# A helical minibinder against a bacterial Rieske protein

A histidine sits in a loop of the target, a bacterial Rieske (2Fe-2S) protein, just after a proline and a leucine. It is a versatile residue, with a flat ring that can lie against other side chains and nitrogens that can give or accept hydrogen bonds.

Target sequence: MSEFVAVAQADSVAEGEGRTVEVRGRRFALWRVEGAFHAIDDACPHRGGPLGAGVLQDGRVHCPLHGWAFDPRTGACLSNPERPVACYPTKVEDGVVWIDLQSSQNV

The binder is a helical miniprotein of 91 residues.

Starting sequence: PPITAEELERERDAFAAYSFAAGRYFYRLLREAGVEVTEEEAARALASDDGREFRRLERRAGNLPILAELREIYRDIKAEFERLVREYEAR

All structures and binding outcomes described here come from computation, not from measurement. Each trial makes one mutation in the working design, the best variant up to that point, and is judged against it. The starting design cannot be placed reliably on the target, so its contacts are unknown.

## Along the binder's helices

Trial 1 puts glutamate in place of Arg24, in the binder's first helix, where the arginine has no assignable partner. Predicted binding is weaker, and the arginine stays. The mutation reverses a charge, but the variant's position on the target is also uncertain, so no particular interaction can be blamed.

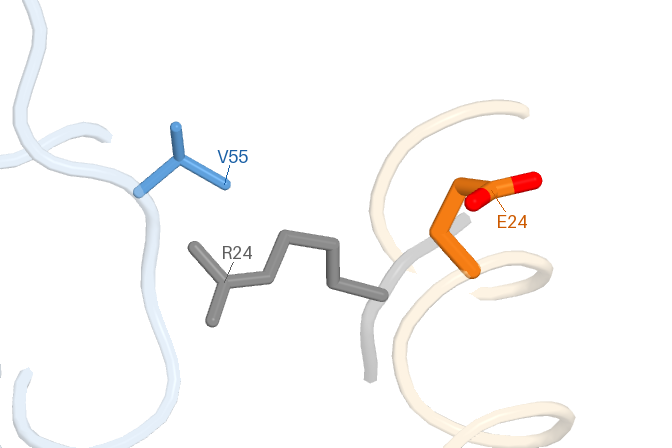
Glutamate (orange) in place of the binder's Arg24 (gray), with the target's Val55 in blue. Here and below, any dashes link polar atoms that lie close in one sampled model; the text goes by what most predictions agree on, which may be fewer bonds.

Trial 2 places arginine in place of Glu40, a residue of the binder's second helix with no known contacts. Predicted binding is about the same, and the mutation is not kept. This variant also lacks a dependable placement, so the result says little about the position.

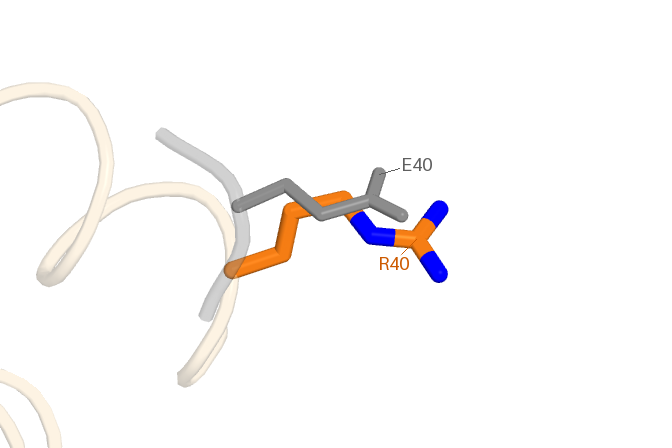
Arginine in place of the binder's Glu40, with no target residue near enough to draw.

In trial 3 the binder's first helix receives glutamate in place of Tyr18, whose partners are likewise undefined. The result is weaker predicted binding, and tyrosine is retained. A large aromatic ring has given way to a short acid, but without a trustworthy complex the effects of size and charge cannot be separated.

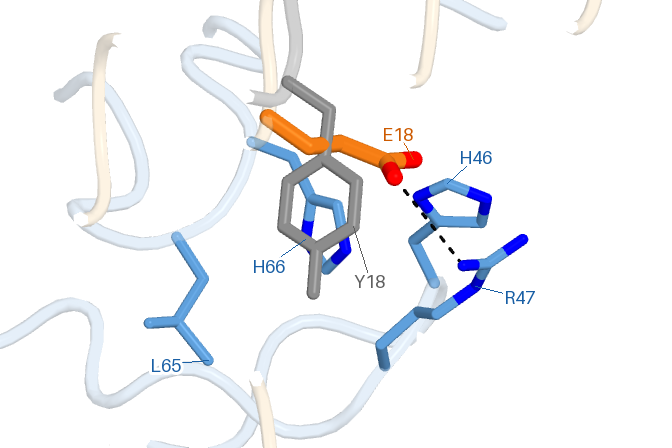
Glutamate in place of Tyr18, with the old binder laid onto the new pose, beside the target's His46, Arg47, Leu65 and His66.

Trial 4 moves to the binder's fourth helix, with phenylalanine in place of Ile73, another residue of unknown contacts. The prediction hardly shifts, and isoleucine remains. Exchanging one bulky hydrophobic side chain for another leaves the binder's position unresolved.

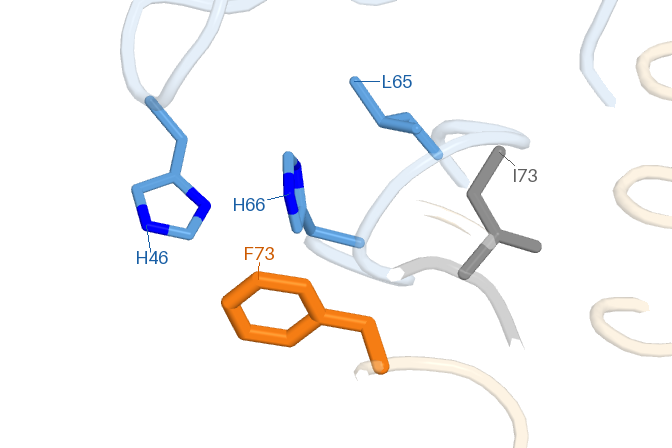
Phenylalanine in place of Ile73, with the old binder laid onto the new pose, beside the target's His46, Leu65 and His66.

Trial 5 introduces arginine in place of Ala21 in the binder's first helix, again with no reliable picture of what the old residue touches. Binding is predicted to be weaker, so alanine stays. A long, charged side chain may be hard to accommodate where a methyl group stood, though the model is too uncertain to show it.

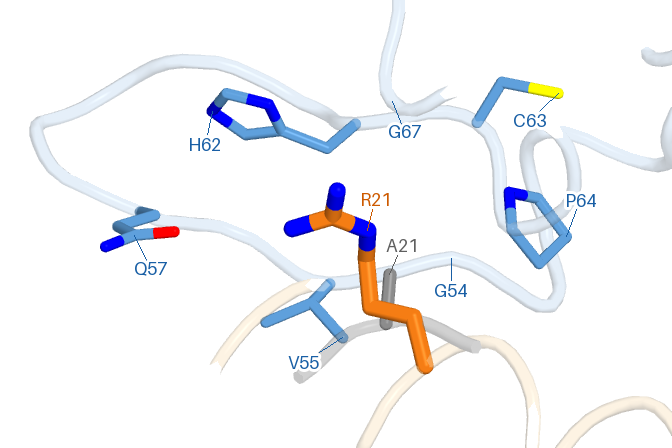
Arginine in place of the binder's Ala21, with target residues including Gly54, Val55, Gln57 and Pro64.

Trial 6 sets phenylalanine in place of the binder's Tyr18, whose contacts remain unassigned. Predicted binding weakens, and the starting sequence is still the working design. The two residues differ only by a hydroxyl, which suggests that this group contributes, but neither model is firm enough to identify its partner.

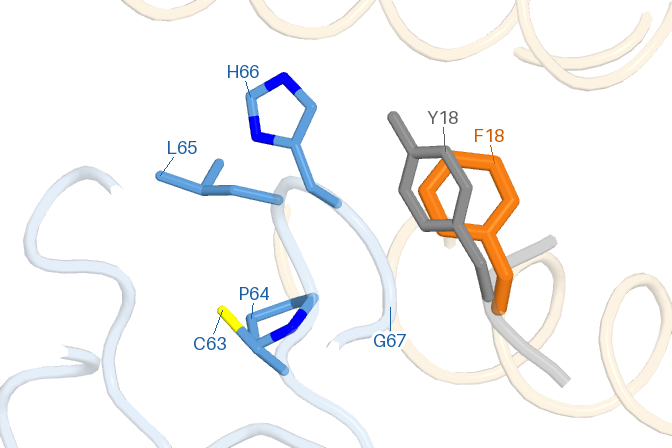
Phenylalanine in place of the binder's Tyr18, with the target's Cys63 through Gly67.

## The target's His66 loop and the Gln57–Asp58 edge

Trial 7 puts lysine in place of Ile77, in the binder's fourth helix, where the isoleucine has no assignable partner. Predicted binding is stronger, and Lys77 enters the working design. The binder now takes a credible position, with the lysine lying against the target's His66 and hydrogen bonding to its backbone. Lysine offers a long hydrocarbon stem with a polar tip, which probably suits this partly polar loop better than the wholly nonpolar isoleucine.

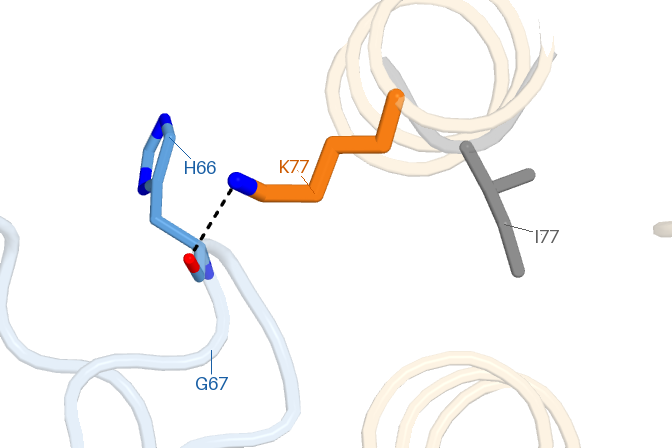
Lysine in place of Ile77, with the old binder laid onto the new pose, beside the target's His66 and Gly67.

Trial 8 tests arginine in place of Asp13, a residue of the binder's first helix that only grazes the target's Gln57. Predicted binding is essentially unchanged, and aspartate stays. The arginine does form a salt bridge with the target's Asp58, and the contacts do not explain why this brings no benefit.

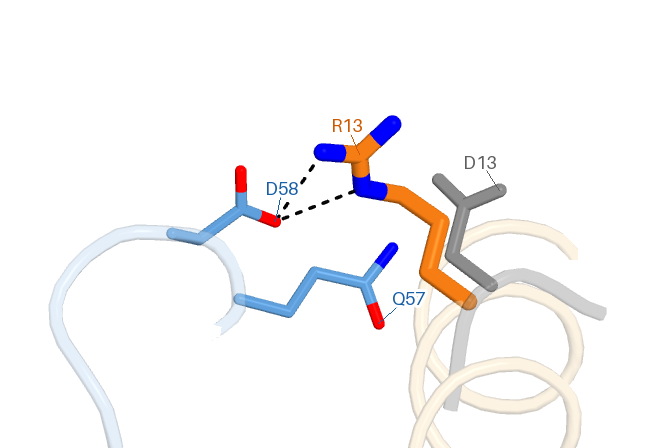
Arginine in place of the binder's Asp13, with the target's Gln57 and Asp58.

Trial 9 has glycine in place of the binder's Ile73, which in the working design rests against the target's His66. The modelled interface improves greatly, and Gly73 is carried forward. Glycine itself scarcely reaches the target's Leu65 and His66, but its neighbours engage: the binder's Glu69 gains a hydrogen bond to His66, and its Leu70 settles against Leu65. Meanwhile the binder's Lys77 loses its hydrogen bond to the His66 backbone.

The likely explanation is that isoleucine acts as a wedge, holding the fourth helix away from the loop. Glycine usually destabilizes a helix, but here the closer approach appears to outweigh that cost. A side chain can touch the target and still be in the way.

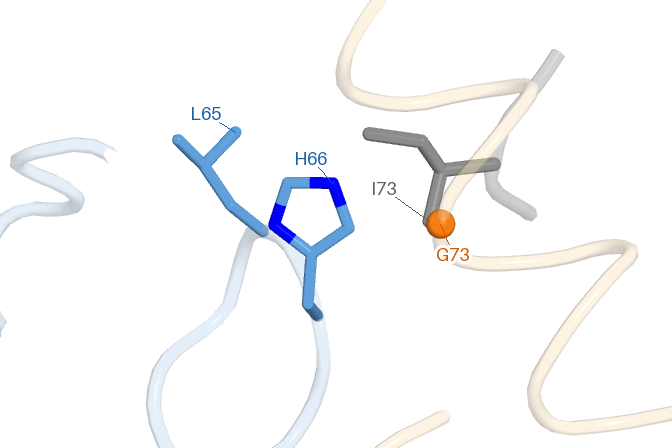
Glycine in place of the binder's Ile73, with the target's Leu65 and His66.

Trial 10 returns to arginine in place of the binder's Asp13, which still makes only glancing contact with the target's Gln57. This time predicted binding is stronger, and Arg13 joins Gly73 and Lys77 in the working design. The arginine pairs with the target's Asp58 as before, and now also lies against Gln57. Perhaps the altered fit around Gly73 positions the first helix to use the whole side chain. The value of a mutation can depend on the design that receives it.

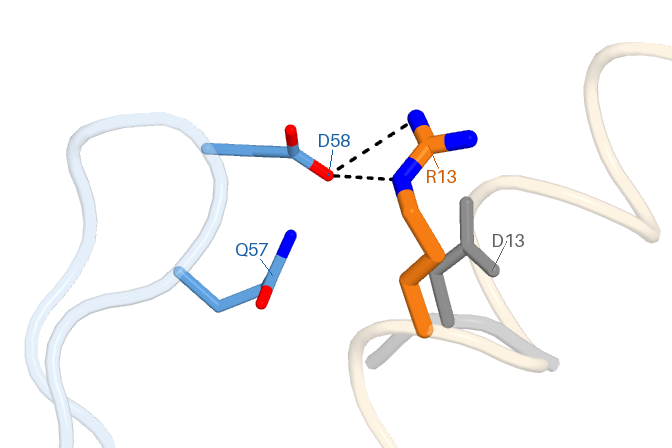
Arginine in place of the binder's Asp13, shown beside Gln57 and Asp58 of the target.

## Facing the target's Pro64 to Gly67

Trial 11 puts tyrosine in place of the binder's Gly73, which just brushes the target's Leu65 and His66. The modelled interface deteriorates sharply, and glycine is retained. Locally the tyrosine looks productive, resting on His66 and hydrogen bonding to its backbone. In the binder's first helix, however, Arg13 loses its hold on Gln57 and Asp58, and Arg24 loses a hydrogen bond to the backbone of the target's Ala53. Bulk at position 73 seems to lever the binder out of position, with costs far from the mutation.

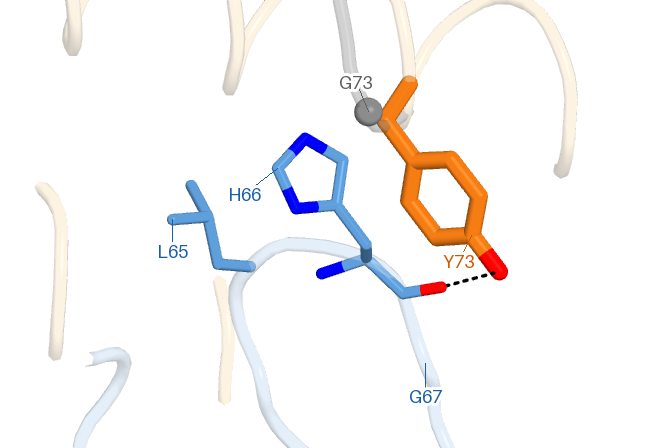
Tyrosine in place of the binder's Gly73, with the target's Leu65, His66 and Gly67.

Trial 12 uses leucine in place of the binder's Tyr18. In the working design this tyrosine spreads across the target's Pro64, Leu65, His66 and Gly67 and hydrogen bonds to the Leu65 backbone. Predicted binding is much weaker, so tyrosine stays.

Leucine still touches Pro64, His66 and Gly67, but neither packs against Leu65 nor bonds to it. The binder's Arg24 also loses its hydrogen bonds to the backbone of the target's Ala53 and Gly54, and its Lys77 parts from His66. Taken with the glutamate and phenylalanine trials, this suggests that the position needs both a ring to cover the loop and a hydroxyl to engage its backbone.

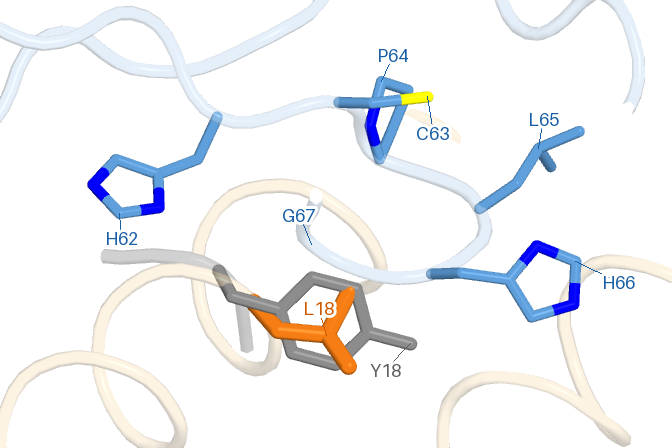
Leucine in place of the binder's Tyr18, with the target's His62 through Gly67.

Trial 13 introduces tyrosine in place of the binder's Lys77, which leans on the target's His66. Predicted binding holds level, and lysine remains. The tyrosine rests against the target's Gly67 instead. Both side chains are long and end in a polar group, which may be what distinguishes them from isoleucine, although isoleucine is compared only before Gly73 is present.

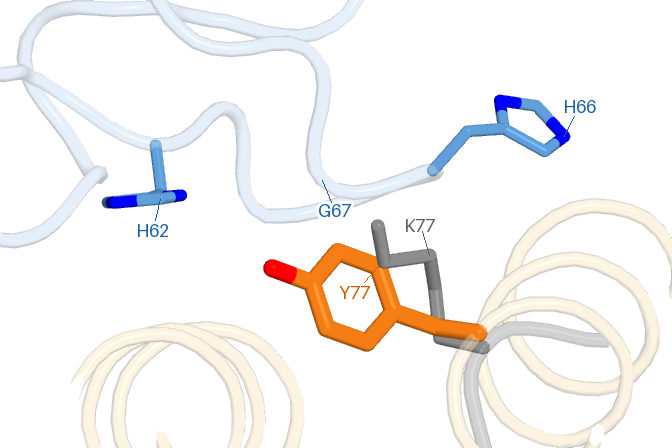
Tyrosine in place of the binder's Lys77, with the target's His62, His66 and Gly67.

## The charged rim of the site

Trial 14 puts glutamate in place of Ala14, a residue of the binder's first helix in faint contact with the target's His62. The modelled interface deteriorates, and alanine is kept. The glutamate forms a salt bridge with the target's Arg60 and presses on His62, but the binder's neighbouring Arg13 no longer lies against Gln57. The new ion pair probably fails to repay the disturbance caused by a larger side chain.

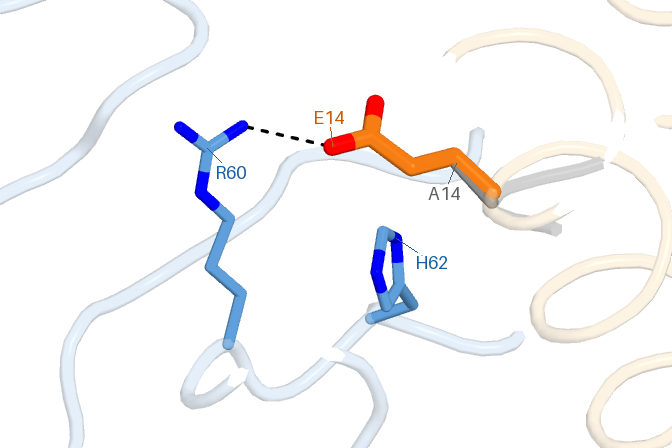
Glutamate in place of the binder's Ala14, with the target's Arg60 and His62.

Trial 15 tests serine in place of Glu69, in the binder's fourth helix. The glutamate forms a salt bridge with the target's Arg47, and both touches and hydrogen bonds to His66. There is no appreciable change in predicted binding, and glutamate stays. Serine gives up the salt bridge but hydrogen bonds to His66 through its side chain and its backbone. The pairing with Arg47 therefore seems dispensable, at least when His66 is held in this way.

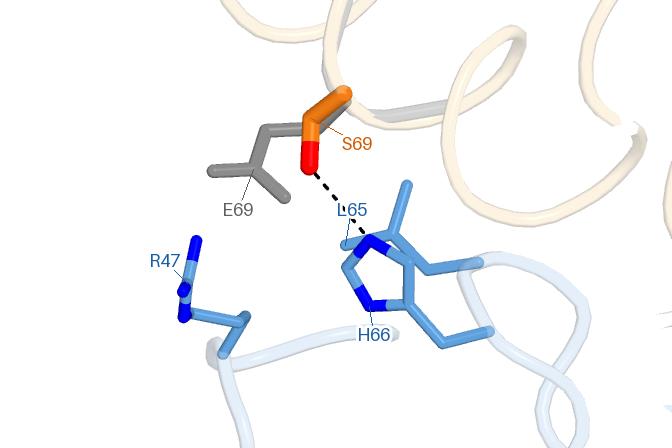
Serine in place of the binder's Glu69, with the target's Arg47, Leu65 and His66.

Trial 16 has aspartate in place of the binder's Glu69, shortening the side chain that meets the target's Arg47 and His66. The modelled interface is about as good as before, and the working design stands. Aspartate preserves the salt bridge and the hydrogen bond to His66, and also bonds to that histidine through its own backbone. All three residues tried here hydrogen bond to His66, which may be why they are interchangeable.

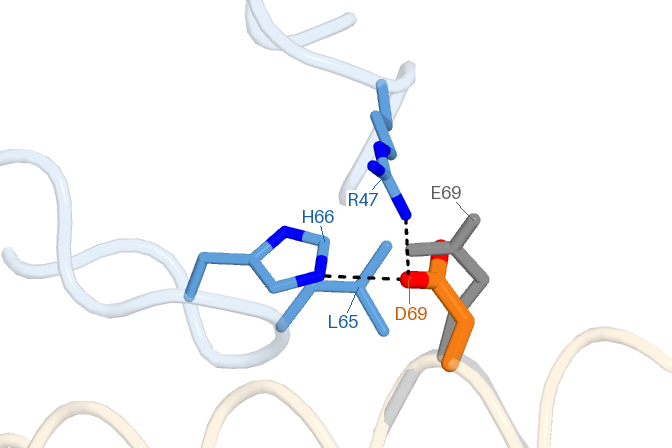
Aspartate in place of the binder's Glu69, with the target's Arg47, Leu65 and His66.

Trial 17 sets isoleucine in place of the binder's Arg13, which lies along the target's Gln57 and pairs with Asp58. Predicted binding is weaker, and arginine is retained. Isoleucine still touches Gln57 but cannot form the salt bridge, and the binder's Arg24 loses its hydrogen bond to the target's Ala53 backbone. Read alongside trials 8 and 10, this suggests that position 13 helps most when packing and charge pairing occur together.

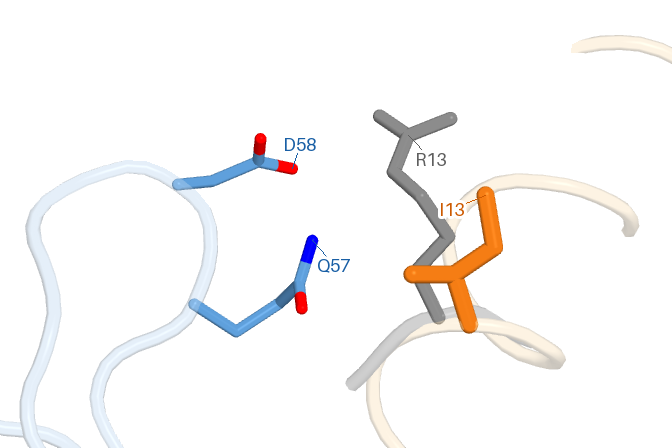
Isoleucine in place of the binder's Arg13, with the target's Gln57 and Asp58.

Trial 18 introduces arginine in place of the binder's Ala14, which only skims the target's His62. Predicted binding is far weaker, and alanine stays. The new arginine pairs with the target's Asp58 but comes close to the like charge of its Arg60. Although the binder's Glu69 gains packing against the target's Arg47, its Arg13 comes away from Gln57 and its Phe20 from the target's Val55. Since both an acid and a base fare worse than alanine, size is the likely shared problem, with repulsion perhaps adding to the penalty for arginine.

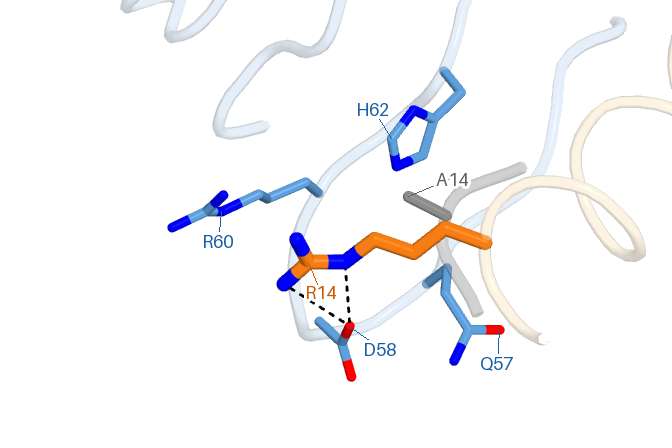
Arginine in place of the binder's Ala14, with the target's Gln57, Asp58, Arg60 and His62.

## The interface as a whole

The best design of the series is the one from trial 10, with arginine in place of Asp13, glycine in place of Ile73 and lysine in place of Ile77. Its predicted binding is far stronger than that of the starting design, and its interface is modelled with confidence.

Final sequence: PPITAEELERERRAFAAYSFAAGRYFYRLLREAGVEVTEEEAARALASDDGREFRRLERRAGNLPILAELREGYRDKKAEFERLVREYEAR

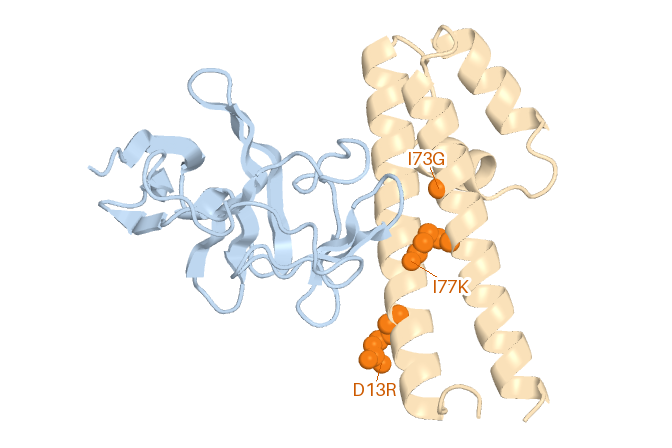
The final complex, with the target in pale blue, the binder in pale orange and the side chains that differ from the start as orange spheres.

The predictions favor a binder that brings two helices against the target's Pro64, Leu65 and His66. On the first helix, they favor tyrosine at position 18, covering this loop and bonding to its backbone, and arginine at 13, reaching Gln57 and Asp58. Arginine also suits position 24, where it bonds to the backbone of Ala53 and Gly54, while a small alanine at 21 fits against Gly54, Val55 and Pro64. The binder's Ala17, Phe20 and Tyr25 add packing, on Gln57, on Val55, and on Pro50, Pro64 and Leu65 respectively, though no trial varies them.

On the fourth helix, the predictions favor glycine at position 73, with the hydrophobic Ile66 and Leu70 resting on the target's Leu65. Position 69 accepts glutamate, aspartate or serine as a hydrogen bond partner for the target's His66, and position 77 accepts lysine or tyrosine.

The predictions disfavor bulk at binder positions 14 and 73, arginine at 21, glutamate at 24, isoleucine at 13 and every replacement tried for Tyr18. They also caution against judging a mutation by its own contacts, since a new salt bridge or hydrogen bond can come at the expense of the fit elsewhere.